# Fitting an antibody to a cupin surface of mixed charge

How does a binder cover a surface where acidic and basic side chains lie close together among nonpolar ones? A charge that attracts one neighbor may repel the next, and any polar group that is buried must give up its water. That is the problem posed by this alphaproteobacterial (S)-ureidoglycine aminohydrolase cupin domain-containing protein.

Target sequence: MSQTPPATTTVVKTIRFDPASAADPSMPTTTREWYADPTGCFKSGFWASAPGRAEIRYDKDELCVILEGVVRLTDGAGDSQTYRAGDTFVIPRGFTGIWETIEPTRKFYAIHRNGGN

Starting antibody Fv: VH: EVKLEESGGGLVQPGRSMKLSCVASGFDFSKSFMNWVRQSPEKGLEWIAQIMPKALDSETYYSDSVKGRFTISRDDSKSSVYLQMKNLRSEDMGIYYCTWGGGDYDNWGQGTSVTVSS VL: DVVMTQTPLSLPVSLGDQASISCRSSQSIQSGSDGNELHWYLQKPGQSPKLLIHRVSKRASGVPDRFSGSGSGTDFTLKISRVEAEDLGVYFCSQYYNFQTTFGGGTKLELK

Co-folded model of the target and the binder:
């Protein structure tokens, strides 16, 4: 007699841009991953941080949506841009610079990486 | 090819001063984050100081173990980074490396030895 | 301050063995959205340290694929699938936070 494999259903992952979707801002920072594909090439979720600074060197493309707080990005030429709640920006692969969390921040992110990880 | 070459180490008495130098080539030094890291048998590898590029006001950061005694500086015209060490203690003995990078140090010099002895 | 603890301190192996080295931080070192600034170095006798793995799992240029890194949060592991003679030496992990770096105490990989 034939067997029918158990059905699996892929469902839509609903994301709401509510600051409460992120953890409370802290140091060290906290990530609440919402979705990652099986290969790790695409990830999204929420990130939170208390004030702090770090050099970043991206081998990924990251779309950022600031839900709460203030951040500043400074590139290798010393040019800065400041982002606040409601701002959306992309940090492209190859970016090297300084990320500063100026005020406690909650952020949505979506990341693409070549080859996963 | 990236090269880093430390110098200025040697024997020094406790309480005295010494200045280390590192000459760099093979990358855009003026845009680099530069560091000093030391190594001793007792403490292993220990990060000492970082200096940012001039475009970021050459801001400096120090480990607690050396704050107030050591000063990192740079001279972009000479592609050089320096470590001025004052009031040296026996705990400061070790091999001092300069490194390039924020936190993942892909390039290290050969090191210069600092011996603190009466 | 973040303390990085490596285990074991000494790891005797035979050539061809699999090796596993642990690095634990005293607190989470999550700093980016999906990553940690956790790095691994090898120092061979008489040489300066050399970067092996950066950001947990990315091999540095020229590092063979027998080296792999994994972990998140506070617990990280470096694995060598088949130890070769050129792999002997002292392994260090490090973390980077707020422009400061902390190293682990080291793990000596040595022949039995």
């Amino acid at each position: 007699m034939s067997q029918t494999p158990p059905a699996t259903t892929t469902v839509v992952k609903t994301i709401r841009f509510d600051p409460a979707s992120a953890a409370d801002p802290s140091m060290p920072t906290t990530t609440r991953e919402w979705y990652a594909d099986p290969t790790g090439c695409f990830k999204s979720g929420f990130w939170a941080s208390a004030p702090g600074r770090a050099e970043i060197r991206y081998d990924k493309d990251e779309l950022c949506v600031i839900l709460e707080g203030v951040v500043r990005l400074t590139d290798g030429a010393g040019d800065s841009q400041t982002y606040r709640a409601g701002d959306t920006f992309v940090i492209p692969r190859g970016f090297t610079g300084i990320w500063e969390t100026i005020e406690p921040t909650r952020k949505f992110y979506a990341i693409h990486r070549n080859g996963g990880n | 090819e990236v090269k880093l070459e430390e110098s200025g180490g040697g024997l020094v008495q406790p309480g005295r001063s010494m200045k280390l130098s590192c000459v760099a080539s093979g990358f855009d030094f003026s845009k680099s984050f530069m560091n000093w890291v030391r190594q001793s048998p007792e403490k292993g590898l220990e990060w000492i100081a970082q200096i940012m590029p001039k475009a970021l006001d050459s801001e400096t950061y120090y480990s607690d173990s050396v704050k107030g005694r050591f000063t990192i500086s740079r001279d972009d015209s000479k592609s050089s980074v320096y470590l001025q060490m004052k009031n040296l203690r026996s705990e400061d003995m070790g091999i001092y490396y300069c490194t390039w990078g924020g936190g993942d140090y892909d390039n290290w010099g050969q090191g210069t030895s600092v011996t603190v002895s009466s | 301050d973040v303390v990085m603890t490596q285990t074991p301190l000494s790891l005797p192996v035979s050539l061809g063995d699999q090796a596993s080295i642990s690095c634990r931080s005293s607190q989470s070192i999550q700093s980016g959205s999906d990553g940690n600034e956790l790095h691994w170095y090898l120092q061979k006798p008489g040489q300066s340290p050399k970067l092996l793995i950066h950001r947990v799992s990315k091999r540095a240029s020229g590092v063979p694929d027998r080296f792999s890194g994994s972990g998140s949060g506070t617990d990280f592991t470096l694995k060598i699938s088949r130890v070769e003679a050129e792999d002997l030496g002292v392994y260090f992990c490090s973390q980077y936070y707020n422009f400061q770096t902390t190293f682990g105490g080291g793990t000596k990989l040595e022949l039995k």

All structures here are predicted, and each outcome comes from comparing computed interface scores, with nothing measured. Numbering runs sequentially along each chain. Binder residues are marked VH or VL, and unmarked residues belong to the target. Each candidate is built on the best design so far and compared with it, and only a superior candidate's edits carry forward.

## The heavy-chain contact at Ile98

What does VH Phe33→Leu + VH Gly103→Ser do? The candidate is inferior by the score. VH Phe33 originally rests on Glu55 and Ile98, while VH Gly103 grazes Glu55 and Arg57. Leucine offers less flat surface and serine adds bulk, but the model cannot place this binder reliably, so the cause is uncertain.

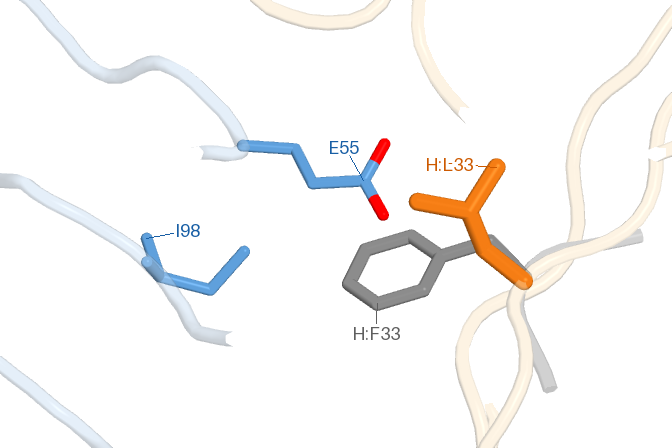
VH Phe33→Leu beside Glu55 and Ile98, with the old side chain gray, the new one orange and target residues blue. These views use one predicted model apiece and draw its polar contacts as dashes; only those that persist from model to model count as bonds in the text.

How does VH Phe33→Val + VL Asp34→Glu fare? It scores as far inferior, again without a dependable structure. Valine shrinks the side chain facing Ile98. VL Asp34 forms salt bridges with Lys43, Lys60 and Arg113, and glutamate keeps the charge but may carry it too far out.

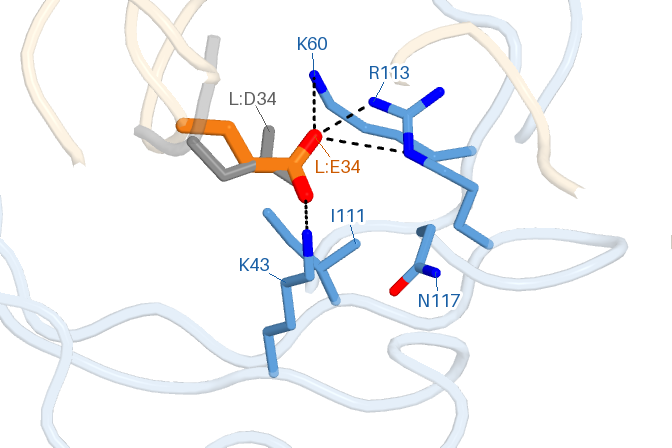
VL Asp34→Glu near Lys43, Lys60, Ile111 and Arg113.

## Around Arg57 and Glu55

What comes of VH Gly101→Ser + VL Arg55→Phe + VL Lys58→Asn? This candidate is superior and becomes the best design so far. VL Arg55 and VL Lys58 both paired with Asp59, but the arginine also sat near the positive Arg57. Now VL Phe55 lies against Asp59 and Arg113, VL Asn58 meets Arg113, and VH Ser101 adds a hydrogen bond to Arg57. The binder shifts, gaining contact with Gly76, Ala77 and Thr96 while VH Asp104 loses its bridge to Arg57. Relief of repulsion may outweigh the lost salt bridges.

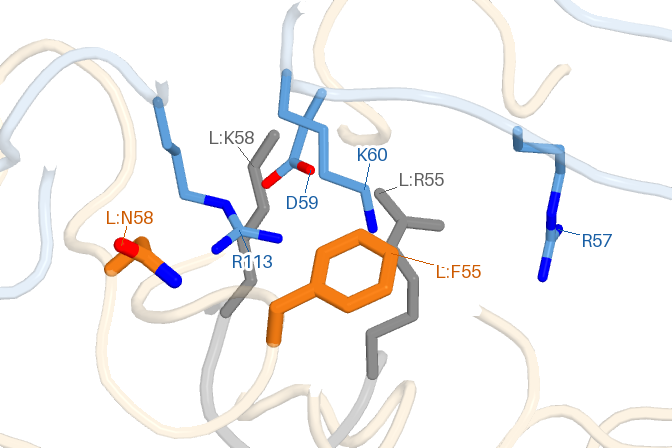
VL Arg55→Phe + VL Lys58→Asn among Arg57, Asp59, Lys60 and Arg113.

And VH Ser101→Gln + VL Glu37→Trp + VL Phe99→Lys? The score rates it far inferior, and no trustworthy arrangement emerges. VH Ser101 and VL Glu37 both engaged Arg57, the latter through a salt bridge, and their larger replacements may crowd it. VL Phe99 covered Arg53, Ala54, Glu55 and Ile98, a stretch that a charged, flexible lysine may suit poorly.

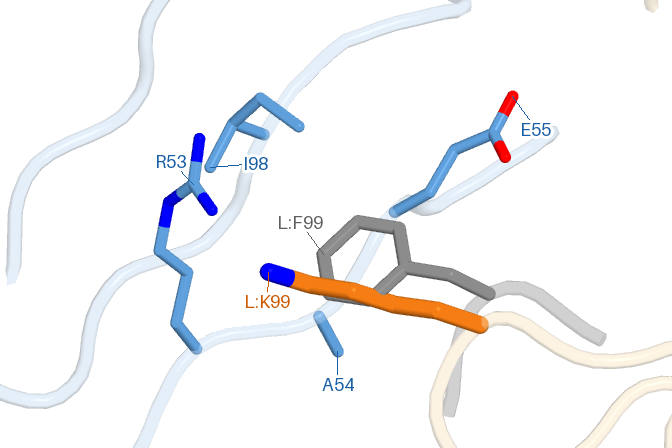
VL Phe99→Lys, overlaid on the earlier pose, with Arg53, Ala54, Glu55 and Ile98.

Where does VH Phe33→His + VL Phe99→Ile lead? It gives a far inferior candidate whose placement is unresolved. Both phenylalanines contacted Glu55 and Ile98, with VH Phe33 also spanning Thr96 and Gly97. A polar ring and a branched chain probably cover this area less well.

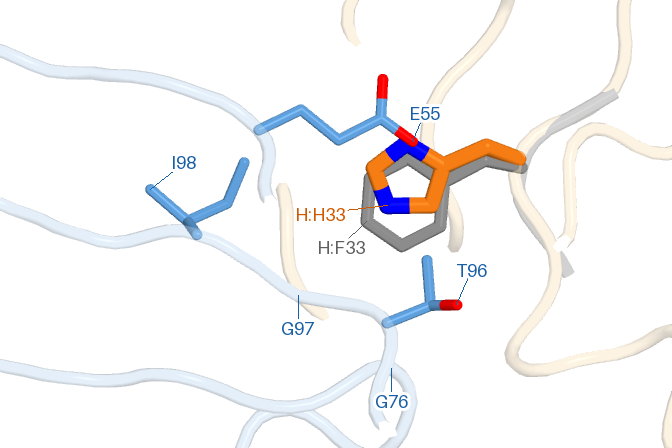
VH Phe33→His, overlaid on the earlier pose, with Glu55, Thr96, Gly97 and Ile98.

What about VL Glu37→Asp + VL Tyr96→Phe? The pair is superior by the score, and both edits stay. The shorter acid gives up its salt bridge and only brushes Arg57. VL Phe96 still lies on Glu55 and Arg57 but lacks tyrosine's hydrogen bond to Glu55, and VL Phe99 leaves Ile98. These losses do not explain the gain.

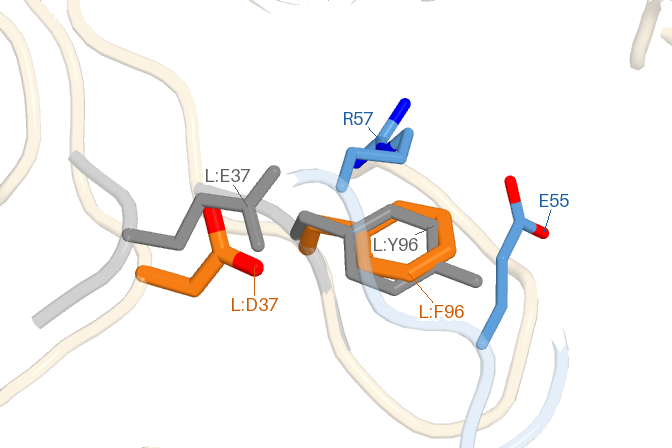
VL Tyr96→Phe + VL Glu37→Asp beside Glu55 and Arg57.

## The light-chain loop at Thr31

What happens with VL Gly32→Ile + VL Ser33→Arg? The result is far inferior. Both original residues made backbone hydrogen bonds to Thr31, and the serine also bonded to Glu62 and Lys107. VL Ile32 instead sits by Trp47, Ala54 and Trp99, while VL Arg33 pairs with Asp59 close to the like-charged Lys60 and Arg113. The added bulk seems to displace the loop.

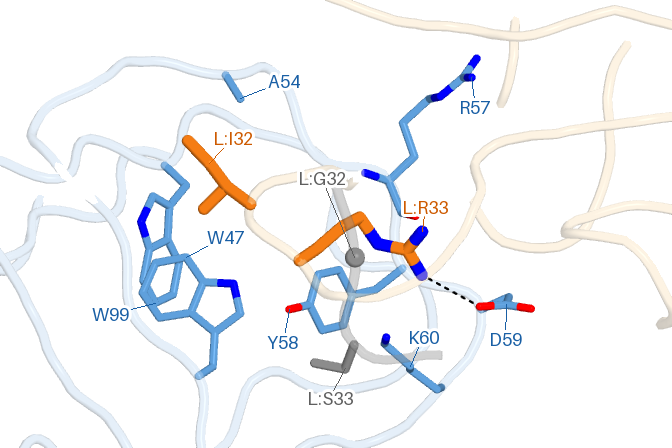
VL Ser33→Arg + VL Gly32→Ile near Trp47, Ala54, Asp59 and Lys60, with the old binder overlaid on the new pose.

How does VL Asp34→Tyr + VL Phe55→Glu compare? By the score it is far inferior. The tyrosine settles against Thr29, Trp47, Ala54 and Trp99, abandoning the aspartate's bridges to Lys60 and Arg113. VL Glu55 takes those over, but beside the negative Asp59. Hydrogen bonds to Thr31 are also lost, suggesting that the relocated charge cannot hold the loop.

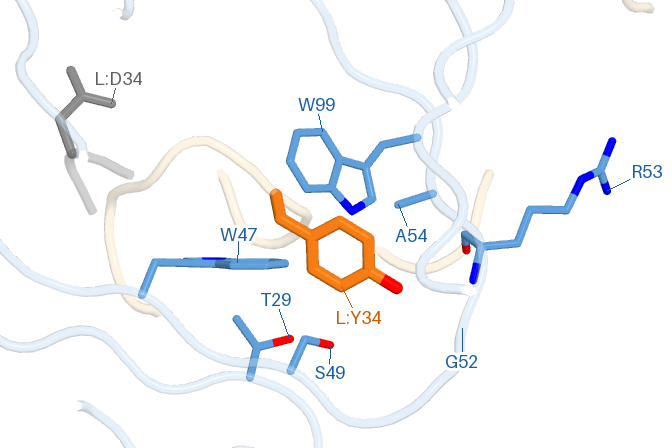
VL Asp34→Tyr near Thr29, Trp47, Ala54 and Trp99, with the old binder overlaid on the new pose.

## Heavy-chain loops from Arg53 to Gly94

What follows from VH Met52→Leu + VH Tyr105→Ser? This candidate scores as superior and is the new best design so far. Leucine only skims Arg53 and Ile98, where methionine pressed on Ile98, and serine drops tyrosine's hydrogen bond and packing with Arg57. Meanwhile VL Phe99 regains Ile98 and VH Asp104 reaches Asp59. The smaller side chains may let their neighbors settle.

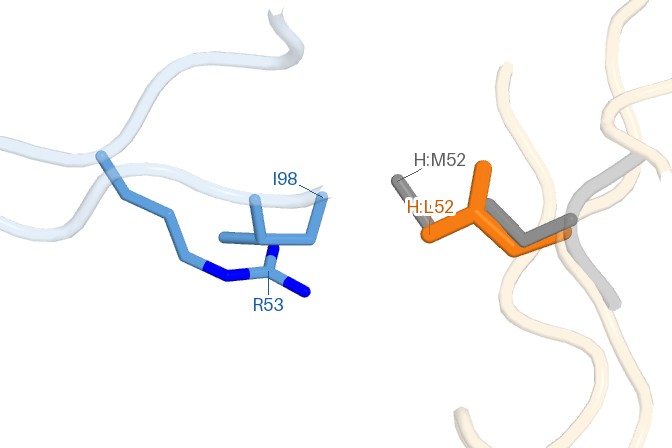
VH Met52→Leu beside Arg53 and Ile98.

How about VH Gln50→Asn + VH Ala55→Thr + VH Gly103→Thr? Together they are far inferior. The shorter amide loses its hydrogen bond to Glu55, although VH Thr55 gains one to the Gly76 backbone. VH Thr103 presses on Tyr58, Asp59 and Gly94, which glycine only grazed. It may act as a wedge, since VH Asp104 loses packing with Asp59 and Arg93, and VL Phe96 with Arg57.

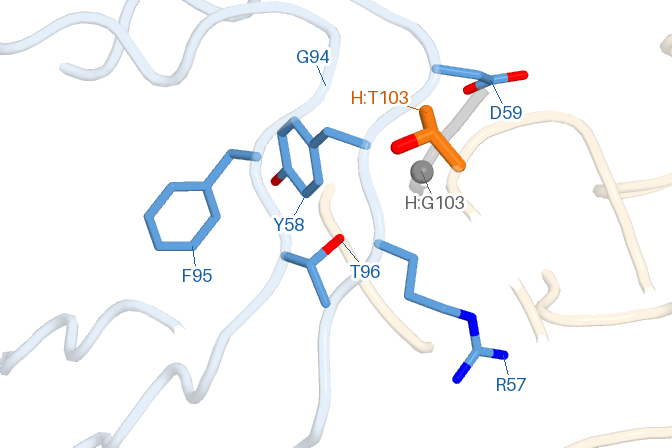
VH Gly103→Thr near Tyr58, Asp59 and Gly94.

## The pocket at Glu62 and Lys107

What is the effect of VL Ser33→Asn + VL Phe55→Arg? The candidate is inferior. Asparagine keeps the hydrogen bond to Glu62 but loses serine's bonds to Lys107, Thr31 and Tyr109. VL Arg55 still touches Asp59, but brings positive charge near Lys60 and Arg113. Either change could account for the decline.

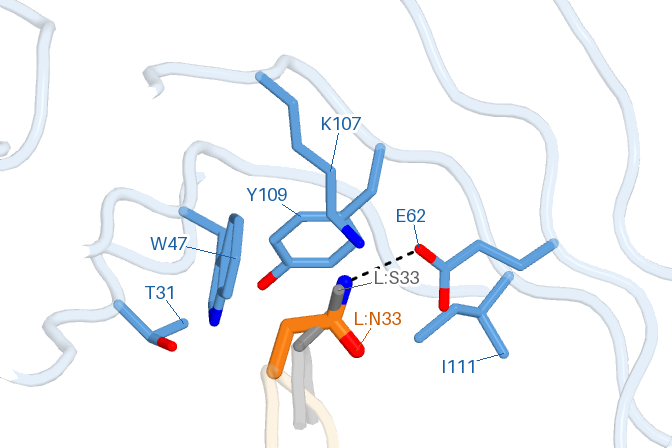
VL Ser33→Asn among Thr31, Trp47, Glu62, Lys107 and Tyr109.

How do VH Asp104→Thr + VL Asp34→Gln perform? They rank as far inferior. VH Thr104 touches Arg93 without the former salt bridge. VL Gln34 trades the bridges to Lys60 and Arg113 for contacts with Trp47 and Tyr109, and its loop loses bonds to Thr31 and Glu62. The two acids plausibly help position their loops.

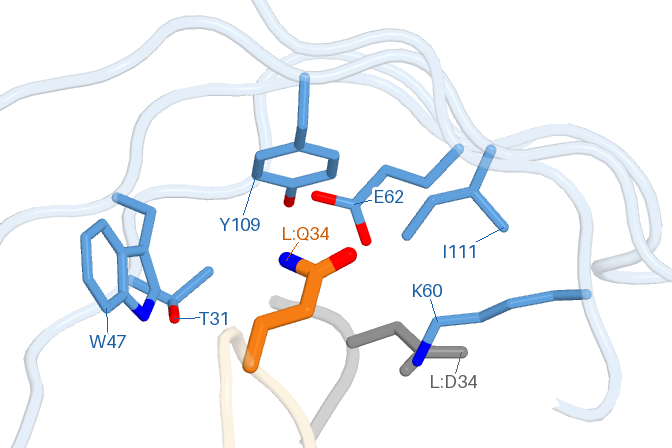
VL Asp34→Gln near Trp47, Lys60, Tyr109 and Ile111, with the old binder overlaid on the new pose.

What does VH Phe33→Leu + VL Ser33→Asp produce? The score is far inferior, and the model finds no convincing complex. The edits remove the ring over Thr96 to Ile98 and a hydroxyl that bonded to both Glu62 and Lys107. Their shares cannot be separated.

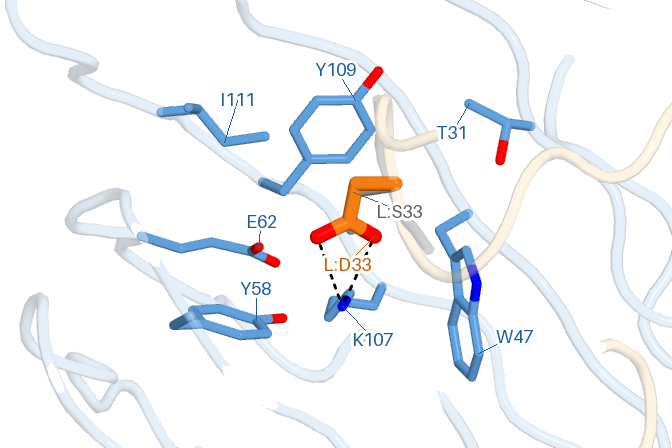
VL Ser33→Asp near Thr31, Glu62, Lys107 and Tyr109.

And VH Phe33→Tyr + VL Ser33→Asp? This too is far inferior, though its contacts can be read. Tyrosine keeps Glu55 and Thr96 but loses Gly97 and Ile98. VL Asp33 bridges to Lys60 and Lys107 while sitting near Glu62. A hydroxyl can both donate and accept hydrogen bonds, so serine probably serves these opposite charges better.

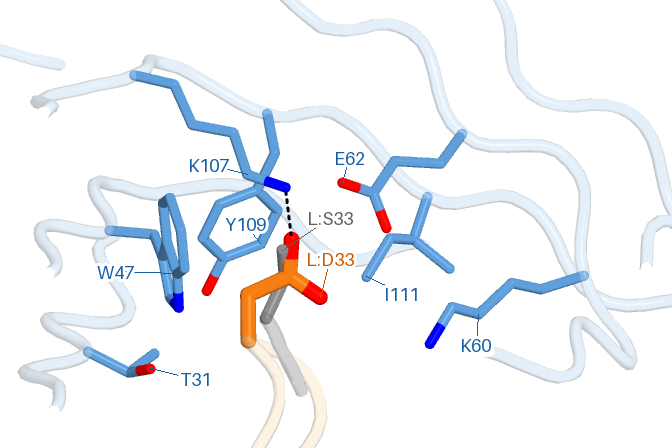
VL Ser33→Asp among Lys60, Glu62, Lys107 and Tyr109.

## Arg113 and the patch from Glu55 to Gly76

How does VL Asn58→Gln + VL Phe96→His turn out? It is inferior by the score. Glutamine retains the Arg113 contact, and histidine stays on Arg57 while hydrogen bonding to Glu55. Contacts with Thr29, Asp59 and Thr96 fade elsewhere. As with the earlier tyrosine, a polar ring here may not repay the cost of shedding water.

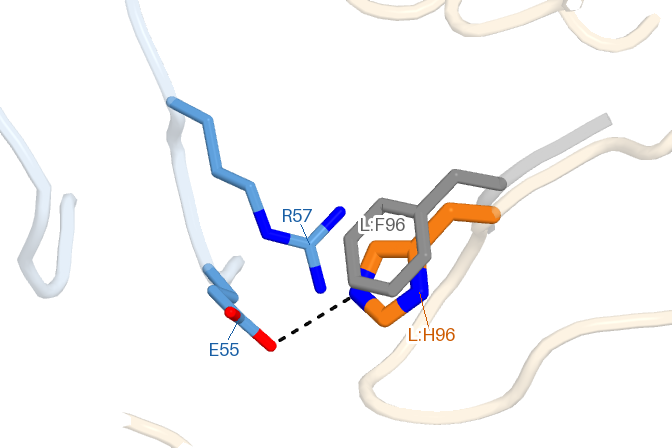
VL Phe96→His beside Glu55 and Arg57.

What results from VL Asn58→Val + VL Phe99→Leu? The candidate proves far inferior. Valine still meets Arg113, but leucine covers only Ala54 and Glu55, missing the ring's contacts with Arg53 and Ile98. VH Phe33 also leaves Thr96. Reduced coverage is a likely contributor.

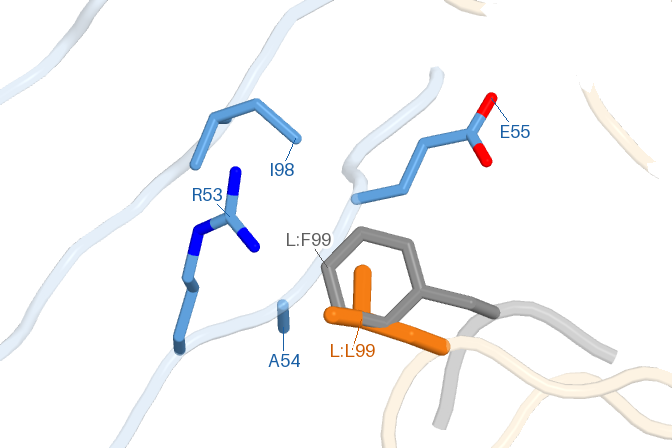
VL Phe99→Leu with Arg53, Ala54, Glu55 and Ile98.

What of VH Pro53→Ile + VL Asn58→Pro? Its score is far inferior. Isoleucine keeps the Gly76 contact, but VH Ala55 loses Ala77 and VH Phe33 loses Gly97. VL Pro58 lets go of Arg113 and hardly reaches Asp59. Proline restricts the backbone, so removing one and adding another may reshape both loops.

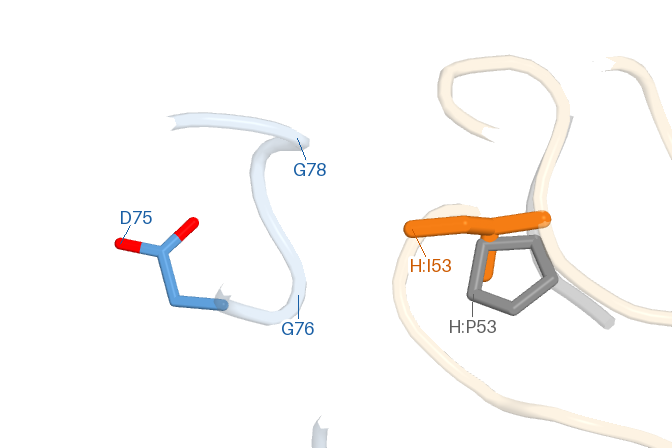
VH Pro53→Ile near Asp75, Gly76 and Gly78.

## What the target asks of a binder

The best design overall is far superior to the start by the score, and its interface is confidently predicted. It carries VH Met52→Leu + VH Gly101→Ser + VH Tyr105→Ser + VL Glu37→Asp + VL Arg55→Phe + VL Lys58→Asn + VL Tyr96→Phe.

Its sequence: VH: EVKLEESGGGLVQPGRSMKLSCVASGFDFSKSFMNWVRQSPEKGLEWIAQILPKALDSETYYSDSVKGRFTISRDDSKSSVYLQMKNLRSEDMGIYYCTWSGGDSDNWGQGTSVTVSS VL: DVVMTQTPLSLPVSLGDQASISCRSSQSIQSGSDGNDLHWYLQKPGQSPKLLIHFVSNRASGVPDRFSGSGSGTDFTLKISRVEAEDLGVYFCSQFYNFQTTFGGGTKLELK

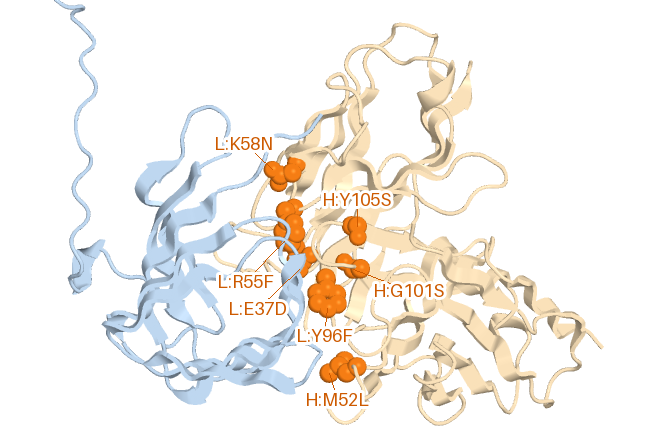
The whole final complex, with the target pale blue, the binder pale orange and side chains that differ from the start as orange spheres.

Every edit is tested in combination, so individual roles remain inferences. The predictions favor phenylalanine at VH 33, VL 96 and VL 99, covering the area around Glu55, Arg57 and Ile98. They favor small VL Gly32 and VL Ser33 against Thr31, with the serine bonding to both Glu62 and Lys107.

Acids are favored where they meet basic partners: VL Asp34 with Lys60 and Arg113, VH Asp104 with Arg93, and the unedited VH Glu59 with Arg53. Neutral VL Phe55 and VL Asn58 suit the mixed charges around Asp59 and Arg113, while VH Gln50 has the reach to bond with Glu55.

The predictions argue against smaller or more polar replacements for the three central rings, bulk at VL 32 to 34 or VH 103, and charges that gain a salt bridge beside a like-charged neighbor.